# Fitting a minibinder to a Sphaerotilus phospholipid transport protein

The binder covered a largely helical surface of its target, the phospholipid transport system transporter-binding protein from Sphaerotilus. Valine, alanine, leucine and tyrosine side chains made part of this surface nonpolar, while serines, arginines and acidic residues offered polar partners. The binder, 84 residues long, approached mainly with its first and third helices.

Target sequence: MPAMQLPARITVREASAAVRTLASELARQPAGAVVDVDASGLQQFDSSALAVLVDLHRQAAAGGRSLHIDGLPRRLGELARVYGVADLVSSGRQPGGGQGAA

Starting binder sequence: MPKILRKIKVLIEYIDEAAEKALKREEYLSEEEREKLRKIAEELLKEAENVDENVKEFAKTRLELHLKALKKLEEMKKEAEAEQ

Predicted complex (target, then binder):
Amino acid sequence: MPAMQLPARITVREASAAVRTLASELARQPAGAVVDVDASGLQQFDSSALAVLVDLHRQAAAGGRSLHIDGLPRRLGELARVYGVADLVSSGRQPGGGQGAA
Amino acid sequence: MPKILRKIKVLIEYIDEAAEKALKREEYLSEEEREKLRKIAEELLKEAENVDENVKEFAKTRLELHLKALKKLEEMKKEAEAEQ
Repeated sequence: MPAMQLPARITVREASAAVRTLASELARQPAGAVVDVDASGLQQFDSSALAVLVDLHRQAAAGGRSLHIDGLPRRLGELARVYGVADLVSSGRQPGGGQGAA
Repeated sequence: MPKILRKIKVLIEYIDEAAEKALKREEYLSEEEREKLRKIAEELLKEAENVDENVKEFAKTRLELHLKALKKLEEMKKEAEAEQ
């Protein structure tokens, strides 16, 4: 069960409220947590969704937390490359976590 | 919606569409159009300095992303032209 979920719609119209809601949920997470954020429910968006995620990463870091984004829509991930924020919306986990299991 | 965010919305729509076309290698903004959009974004950044502090942060973040996107779109166009 993910700790947080993105809403179905994040456009310029929803972005401020989305940040406020998601930041409130982030603040309730355990100190030092790697917070799993499920983006798979996001259906309608523009690049404002990237701005929301940038803001959430900043707030998580300020509170000693980090984010792991899962299920980001492919189109939004491609936009993230153009906007120069692909590393923030890809896995933030340290390298090698799954590779050493064998 | 505040006036500055309404202006930013127009910019978002245009640049998002241009980014999708460039990613598909279908179409690239002209130099003239990129320069026009860059000027609009820079003017909005100046305007953003004079708005409420919470609106300012959201506006600046979005405008800075758009300036990055315009620079990347220029690079993508040059790469596509060099590959011919």

All structures and binding changes here were computed by a model that assessed predicted interfaces, and none were measured. Each variant was made from, and compared with, the best design so far, called the parent sequence.

## 1. Lysine 72 to aspartate

In the binder's third helix, Lys72 rested against the target's Val82. Changing it to aspartate was predicted to be harmful, and the starting design remained the parent. Asp72 still touched Val82, and binder Arg62 and Lys68 gained contacts with target Ser48 and Gly84, respectively. Lysine's long hydrocarbon stem may have covered the valine better than a short acid could.

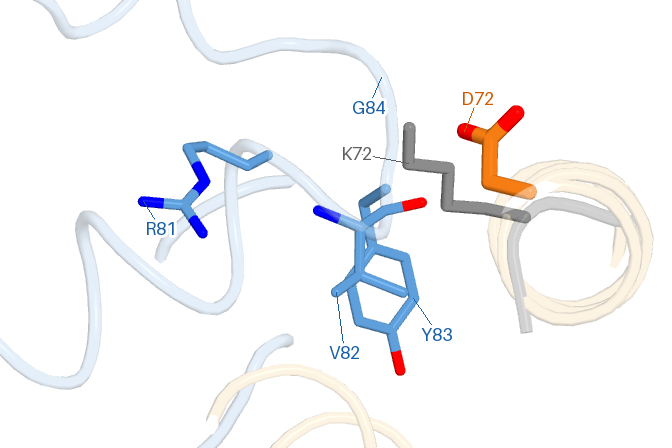
Lysine 72 to aspartate beside target Arg81, Val82, Tyr83 and Gly84, with the old side chain gray, the new one orange and target residues blue. Only one of the repeated predictions is pictured each time, with dashes for its possible hydrogen bonds; only those that persist from model to model count as bonds in the text.

## 2. Leucine 65 to asparagine, leucine 73 to phenylalanine

Both leucines belonged to the binder's third helix, Leu65 touching target Ala51 and Tyr83, and Leu73 touching Val82. Predicted affinity decreased sharply, and the variant was discarded. The model could not place it reliably on the target. Either added polarity at 65 or added bulk at 73 could have disturbed the nonpolar fit.

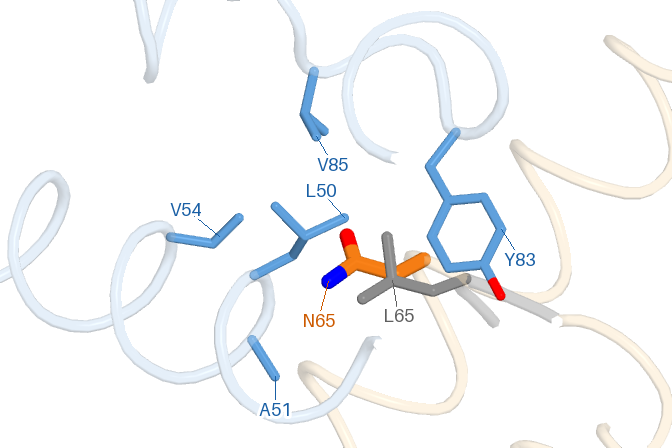
Leucine 65 to asparagine, with target Leu50, Ala51, Val54, Tyr83 and Val85.

## 3. Lysine 72 to tryptophan

Binder Lys72, the neighbor of target Val82, was next exchanged for a large aromatic residue. Predicted affinity fell, so lysine stayed. Trp72 reached target Arg81 as well as Val82, and some contacts formed elsewhere, but binder Ile12 lost target Asp46 and binder Ala19 lost Val82. The ring may have shifted the binder at the first helix's expense.

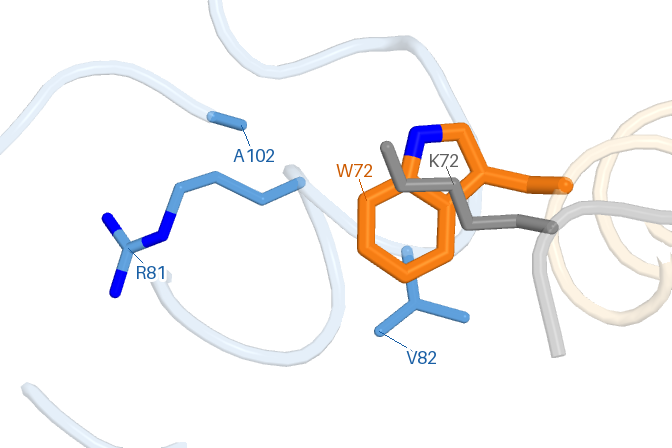
Lysine 72 to tryptophan, with target Arg81, Val82 and Ala102.

## 4. Leucine 23 to asparagine, leucine 65 to asparagine

Leu23, in the binder's first helix, lay against target Glu78 and Val82, while Leu65 met Ala51 and Tyr83. The pair of replacements was predicted to be harmful and was dropped. Asn23 hydrogen-bonded to target Arg81 and the backbone of Glu78, but Asn65 only grazed Tyr83. The new bonds apparently did not repay the lost nonpolar contact.

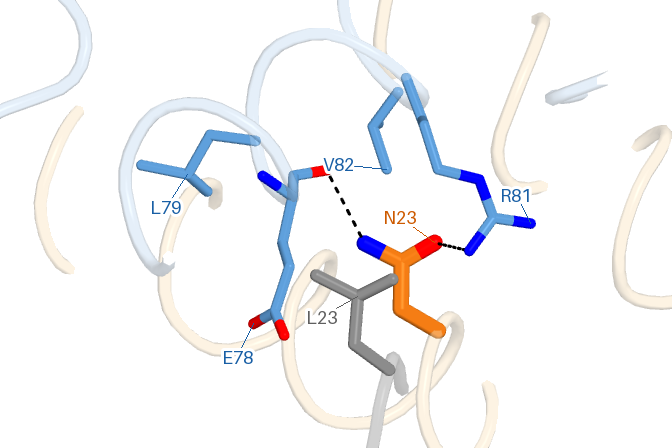
Leucine 23 to asparagine, with target Glu78, Leu79, Arg81 and Val82.

## 5. Lysine 9 to arginine, leucine 23 to methionine

Along the binder's first helix, Lys9 touched target Val12, and Leu23 touched Glu78 and Val82. Together these conservative replacements lowered predicted affinity, leaving the parent unchanged. Met23 kept leucine's partners and added target Leu79. Arg9 kept Val12 but came near the target's Arg13, so repulsion between positive charges was one possible cause, though neither replacement was tested alone.

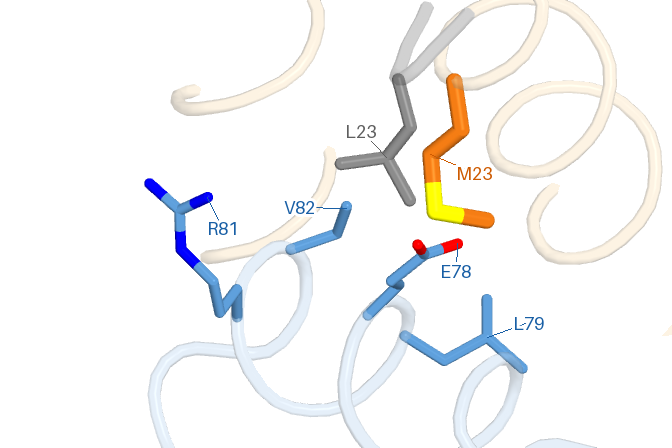
Leucine 23 to methionine, with target Glu78, Leu79, Arg81 and Val82.

## 6. Lysine 78 to glutamate

Lys78, late in the binder's third helix, had no consistent contact with the target. Reversing its charge was predicted to be harmless but brought no clear benefit, so the parent stood. The glutamate also stayed clear of the target, which probably explained the indifference.

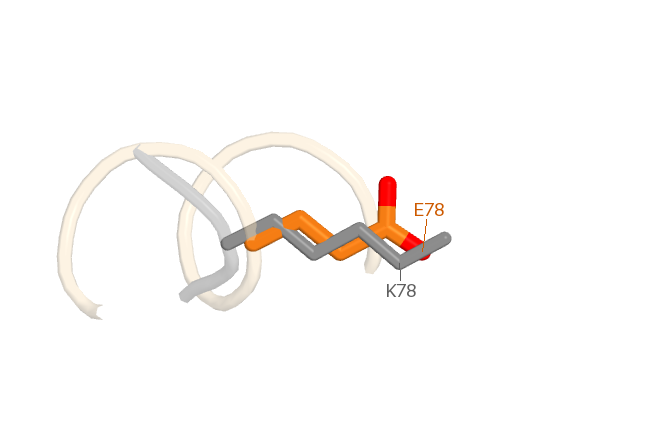
Lysine 78 to glutamate, with no target residue near enough to be drawn.

## 7. Alanine 19 to asparagine, histidine 66 to tryptophan

Ala19 in the binder's first helix met target Val82, and His66 in the third met Tyr83. A large decrease in predicted affinity ruled out this combination. No dependable binding arrangement emerged. Both replacements enlarged side chains already touching the target, so crowding was plausible at either site.

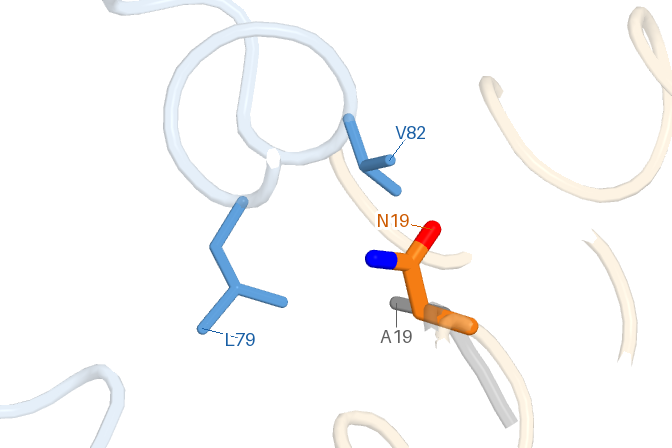
Alanine 19 to asparagine, with the variant laid onto the earlier design's pose beside target Leu79 and Val82.

## 8. Phenylalanine 58 to serine

Phe58, in the binder's third helix, only brushed target Ser16 and Val19. Serine here was predicted to be harmful and was not kept. It still grazed Ser16, but binder Ile12 lost its contact with target Val12. The ring may have supported neighboring side chains, a role that its faint direct contacts would not have revealed.

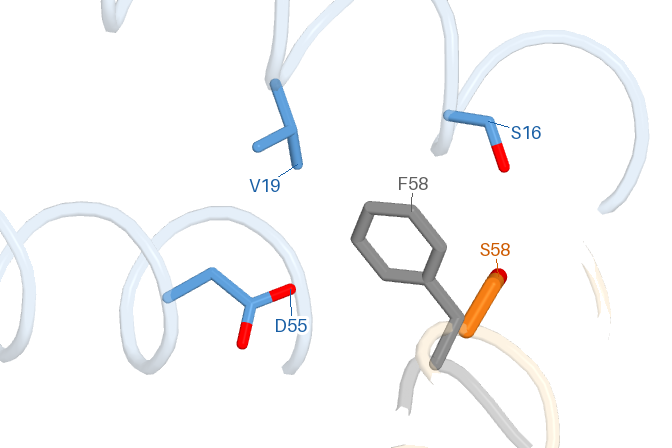
Phenylalanine 58 to serine, with target Ser16, Val19 and Asp55.

## 9. Isoleucine 12 to tyrosine, aspartate 16 to serine

In the binder's first helix, Ile12 leaned on target Val12 and Asp46. Binder Asp16, despite lying near the like-charged Asp46, hydrogen-bonded to target Tyr83 and to both the side chain and backbone of Ser47. Predicted affinity dropped steeply, and the variant was rejected. Its position on the target became uncertain. Serine may have been too short to preserve the hydrogen bonds, or tyrosine too bulky for isoleucine's space.

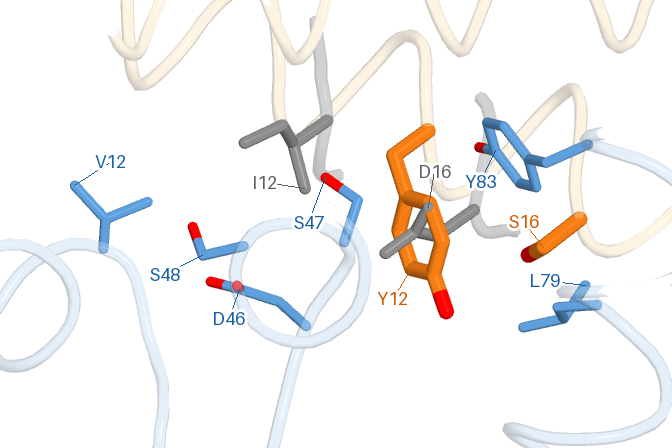
Isoleucine 12 to tyrosine and aspartate 16 to serine, with target Val12, Asp46, Ser47, Ser48, Leu79 and Tyr83.

## 10. Phenylalanine 58 to alanine, threonine 61 to asparagine

Binder Phe58 lightly touched target Ser16 and Val19. One turn along, Thr61 contacted target Val54 and hydrogen-bonded to Arg58. These replacements decreased predicted affinity and were set aside. Ala58 had no lasting partner, and Asn61 merely skimmed Arg58. Binder Ile12 again lost target Val12, consistent with a supporting role for the ring, although losing threonine's contacts could also have contributed.

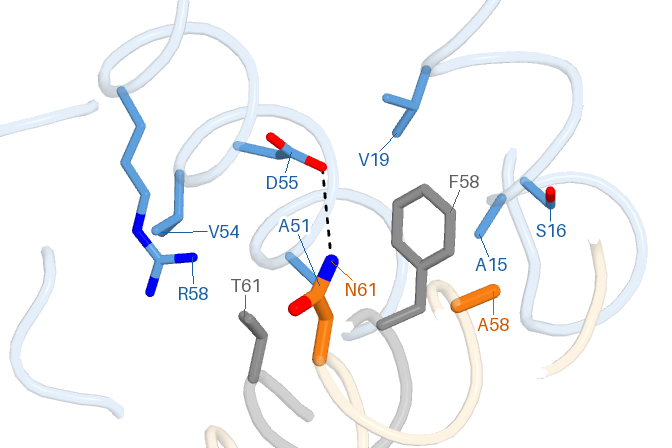
Phenylalanine 58 to alanine and threonine 61 to asparagine, with target Ala15, Ser16, Val19, Ala51, Val54, Asp55 and Arg58.

## 11. Leucine 65 to glutamate

Binder Leu65, which lay against target Ala51 and Tyr83, was now changed alone. Glutamate was predicted to be harmful, so leucine remained. Both contacts became faint, and binder Thr61 lost its hydrogen bond to target Arg58. A carboxylate, which is costly to remove from water, probably fitted this nonpolar patch poorly.

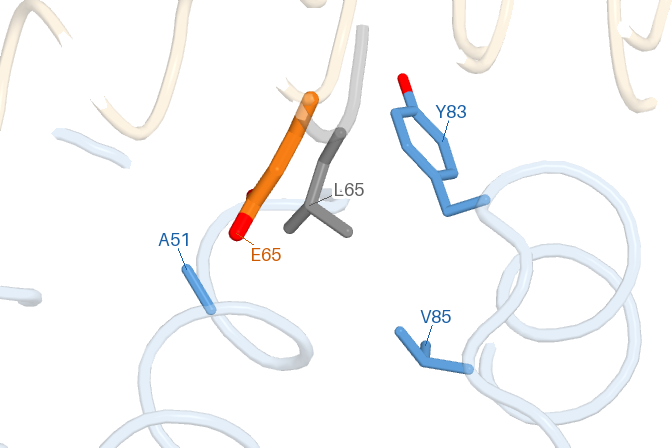
Leucine 65 to glutamate, with target Ala51, Tyr83 and Val85.

## 12. Leucine 73 to alanine

Binder Leu73 had only target Val82 as a partner. Trimming it to alanine was predicted to be very harmful, and the parent was retained. The model found no trustworthy placement for the variant. Leucine may have helped both to cover Val82 and to brace the binder's own helices.

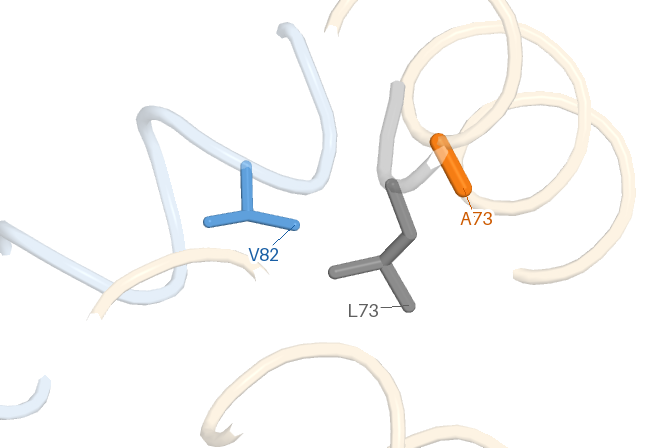
Leucine 73 to alanine, with target Val82.

## 13. Glutamate 20 to leucine, lysine 72 to glutamate

Glu20, in the binder's first helix, formed a salt bridge with target Arg75, while binder Lys72 touched Val82. Predicted affinity decreased, and neither replacement was kept. Leu20 contacted target Arg75 and Leu79 but could not form a salt bridge, and Glu72 still met Val82. The lost charge pairing was a likely cost, as was the removal of a lysine that earlier variants had also favored.

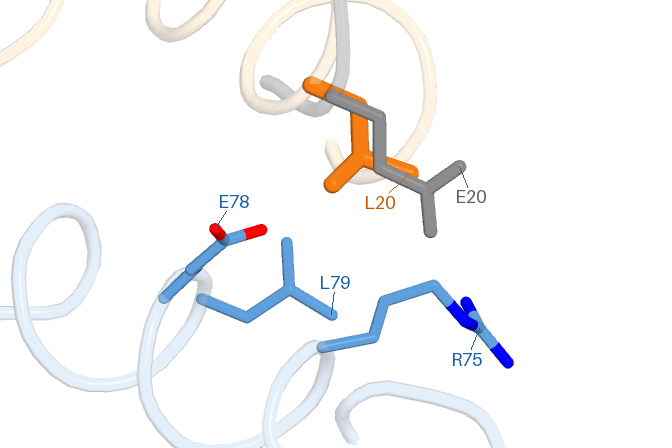
Glutamate 20 to leucine, with target Arg75, Glu78 and Leu79.

## 14. Isoleucine 12 to serine, leucine 65 to lysine

Binder Ile12 contacted target Val12 and Asp46, and binder Leu65 contacted Ala51 and Tyr83. The variant was passed over because predicted affinity declined. Ser12 only brushed target Ser47 and Tyr83, while Lys65 touched Val85 instead of leucine's partners. Giving up nonpolar contact on both helices probably outweighed these new encounters.

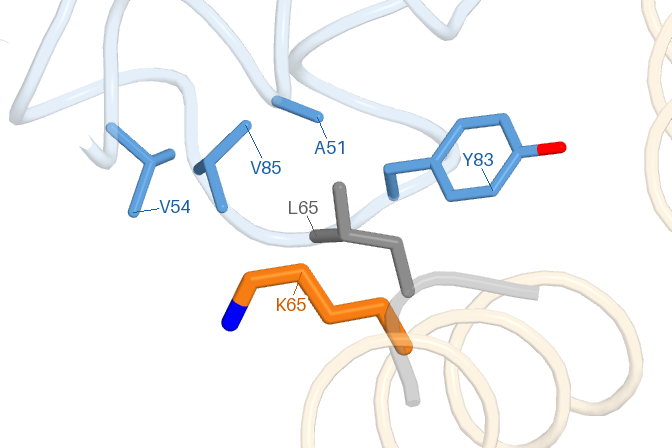
Leucine 65 to lysine, with target Ala51, Val54, Tyr83 and Val85.

## 15. Glutamate 20 to lysine, leucine 73 to glutamate

Binder Glu20 paired with target Arg75, and binder Leu73 covered Val82. Replacing both was predicted to be harmful, and the parent stayed. Neither new residue held a steady target contact, and binder Leu23 lost target Glu78, although binder Phe58 and Arg62 gained partners. Lysine was probably unwelcome near the positive Arg75, and glutamate ill suited to a valine. The contacts did not clearly explain why the decrease was milder than with alanine at 73.

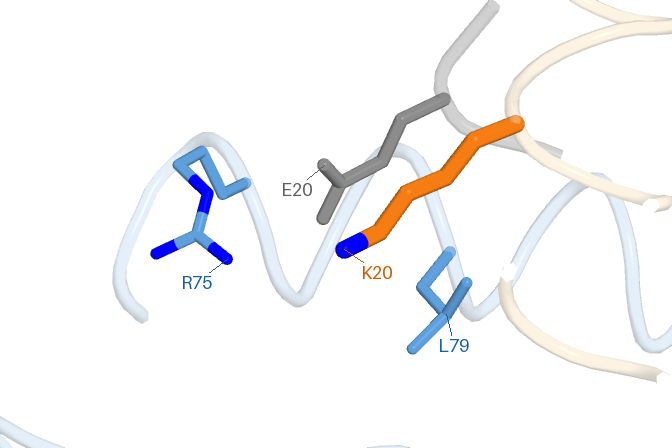
Glutamate 20 to lysine, with target Arg75 and Leu79.

## 16. Leucine 65 to isoleucine

Binder Leu65, against target Ala51 and Tyr83, was exchanged for its isomer. Predicted affinity decreased greatly, so leucine was kept. Ile65 retained Tyr83 but missed Ala51, and binder Ile12 lost target Val12. Isoleucine branches closer to the backbone, which suggested that this site needed leucine's shape as well as its nonpolar character. Why isoleucine fared worse than glutamate was unclear from the contacts.

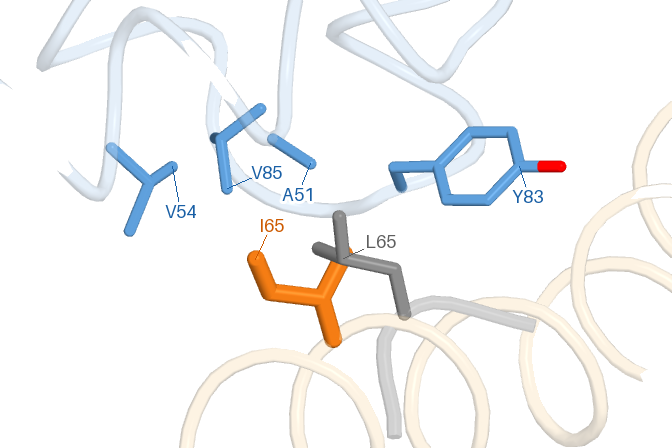
Leucine 65 to isoleucine, with target Ala51, Val54, Tyr83 and Val85.

## 17. Leucine 73 to valine

Binder Leu73, in contact with target Val82, was shortened by one carbon. Valine was predicted to be severely harmful and was not adopted. It scarcely reached Val82, and binder Ile12 lost target Asp46. As with alanine, a smaller nonpolar side chain seemed unable to fill leucine's space.

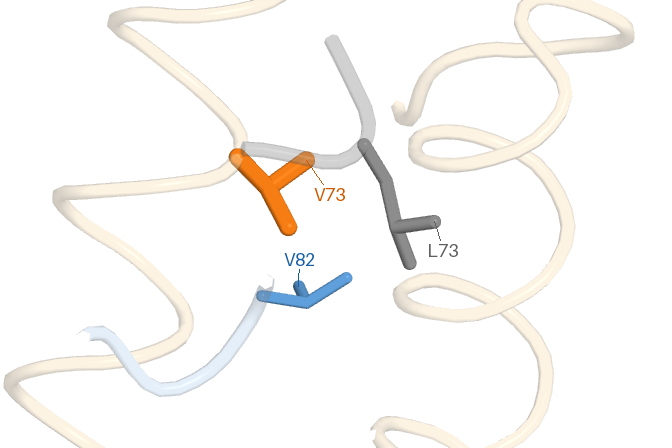
Leucine 73 to valine, with target Val82.

## 18. Histidine 66 to leucine

His66, in the binder's third helix, sat against target Tyr83. Leucine here was predicted to be helpful, and this variant became the parent sequence. Leu66 touched the same tyrosine, so the identity of the contacts did not explain the gain. A moderately sized nonpolar side chain may have suited the aromatic ring better than polar histidine did.

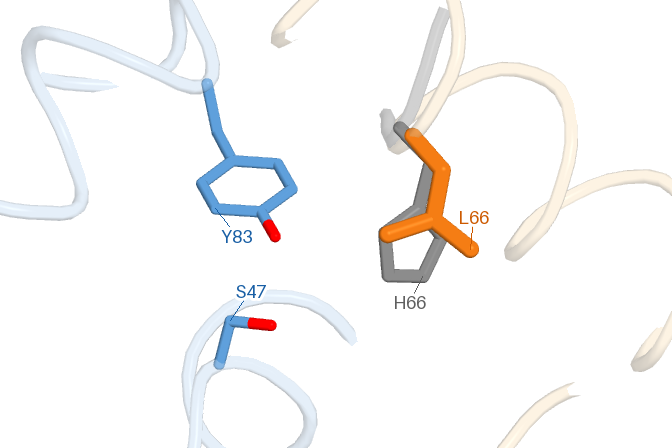
Histidine 66 to leucine, with target Ser47 and Tyr83.

## 19. Arginine 62 to lysine, lysine 68 to arginine

In the third helix of the parent carrying Leu66, Arg62 hydrogen-bonded to target Ser47, while Lys68 skimmed Val82, Tyr83 and Gly84. Predicted affinity increased greatly, and both replacements were carried forward.

Lys62 hydrogen-bonded to the side chain and backbone of Ser47 and nestled against Ser47, Ser48 and Ala51. Arg68 hydrogen-bonded to the backbone of Gly84. Elsewhere, binder Leu5 met target Val12 and binder Asn54 formed a backbone hydrogen bond with target Arg20, though binder Glu57 approached the like-charged target Asp55. With charge unchanged, the gain probably came from geometry: lysine's slim tip could fit near the serines, and arginine's broad tip could reach the backbone. Neither replacement could be credited separately.

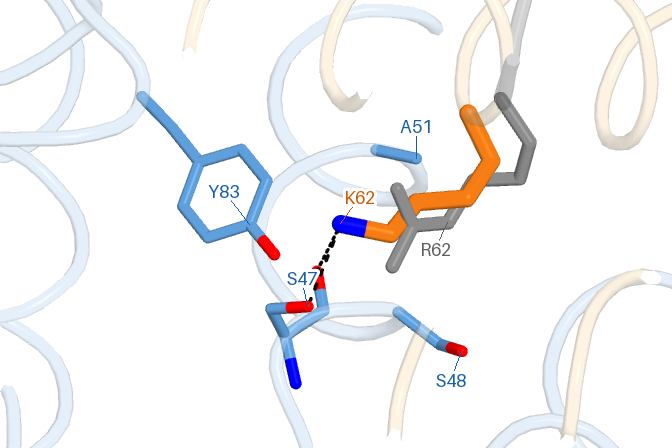
Arginine 62 to lysine, with target Ser47, Ser48, Ala51 and Tyr83.

## The resulting design

The best design combined histidine 66 to leucine, arginine 62 to lysine and lysine 68 to arginine. Its predicted binding was far better than the starting design's, and the model was confident of its interface.

Final binder sequence: MPKILRKIKVLIEYIDEAAEKALKREEYLSEEEREKLRKIAEELLKEAENVDENVKEFAKTKLELLLRALKKLEEMKKEAEAEQ

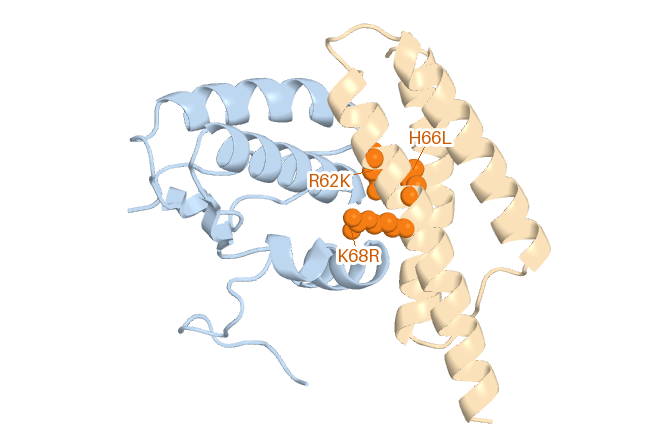
The final complex, with the target pale blue, the binder pale orange and side chains that differ from the start as orange spheres.

## What the target wanted from a binder

The predictions favored closely fitted nonpolar cover around target Ala51, Val82 and Tyr83, supplied by binder leucines 65, 66 and 73 together with Ala19, Leu23, Ala69 and the stem of Lys72. Binder Phe58 and Ile12 extended that cover to target Val12.

Around this patch, the favored design placed binder Asp16 and Lys62 at target Ser47, Glu20 opposite Arg75, Thr61 and Glu64 by Arg58, and Arg68 at the Gly84 backbone. Support for these polar positions came from modelled contacts and paired replacements, so their individual worth remained uncertain.

The predictions argued against isoleucine or polar residues at binder position 65, smaller side chains at 58 or 73, and acids or tryptophan at 72. Fresh contacts often accompanied lower predicted affinity, so the safest guide was whether a side chain suited its site in shape and chemistry while preserving the contacts around it.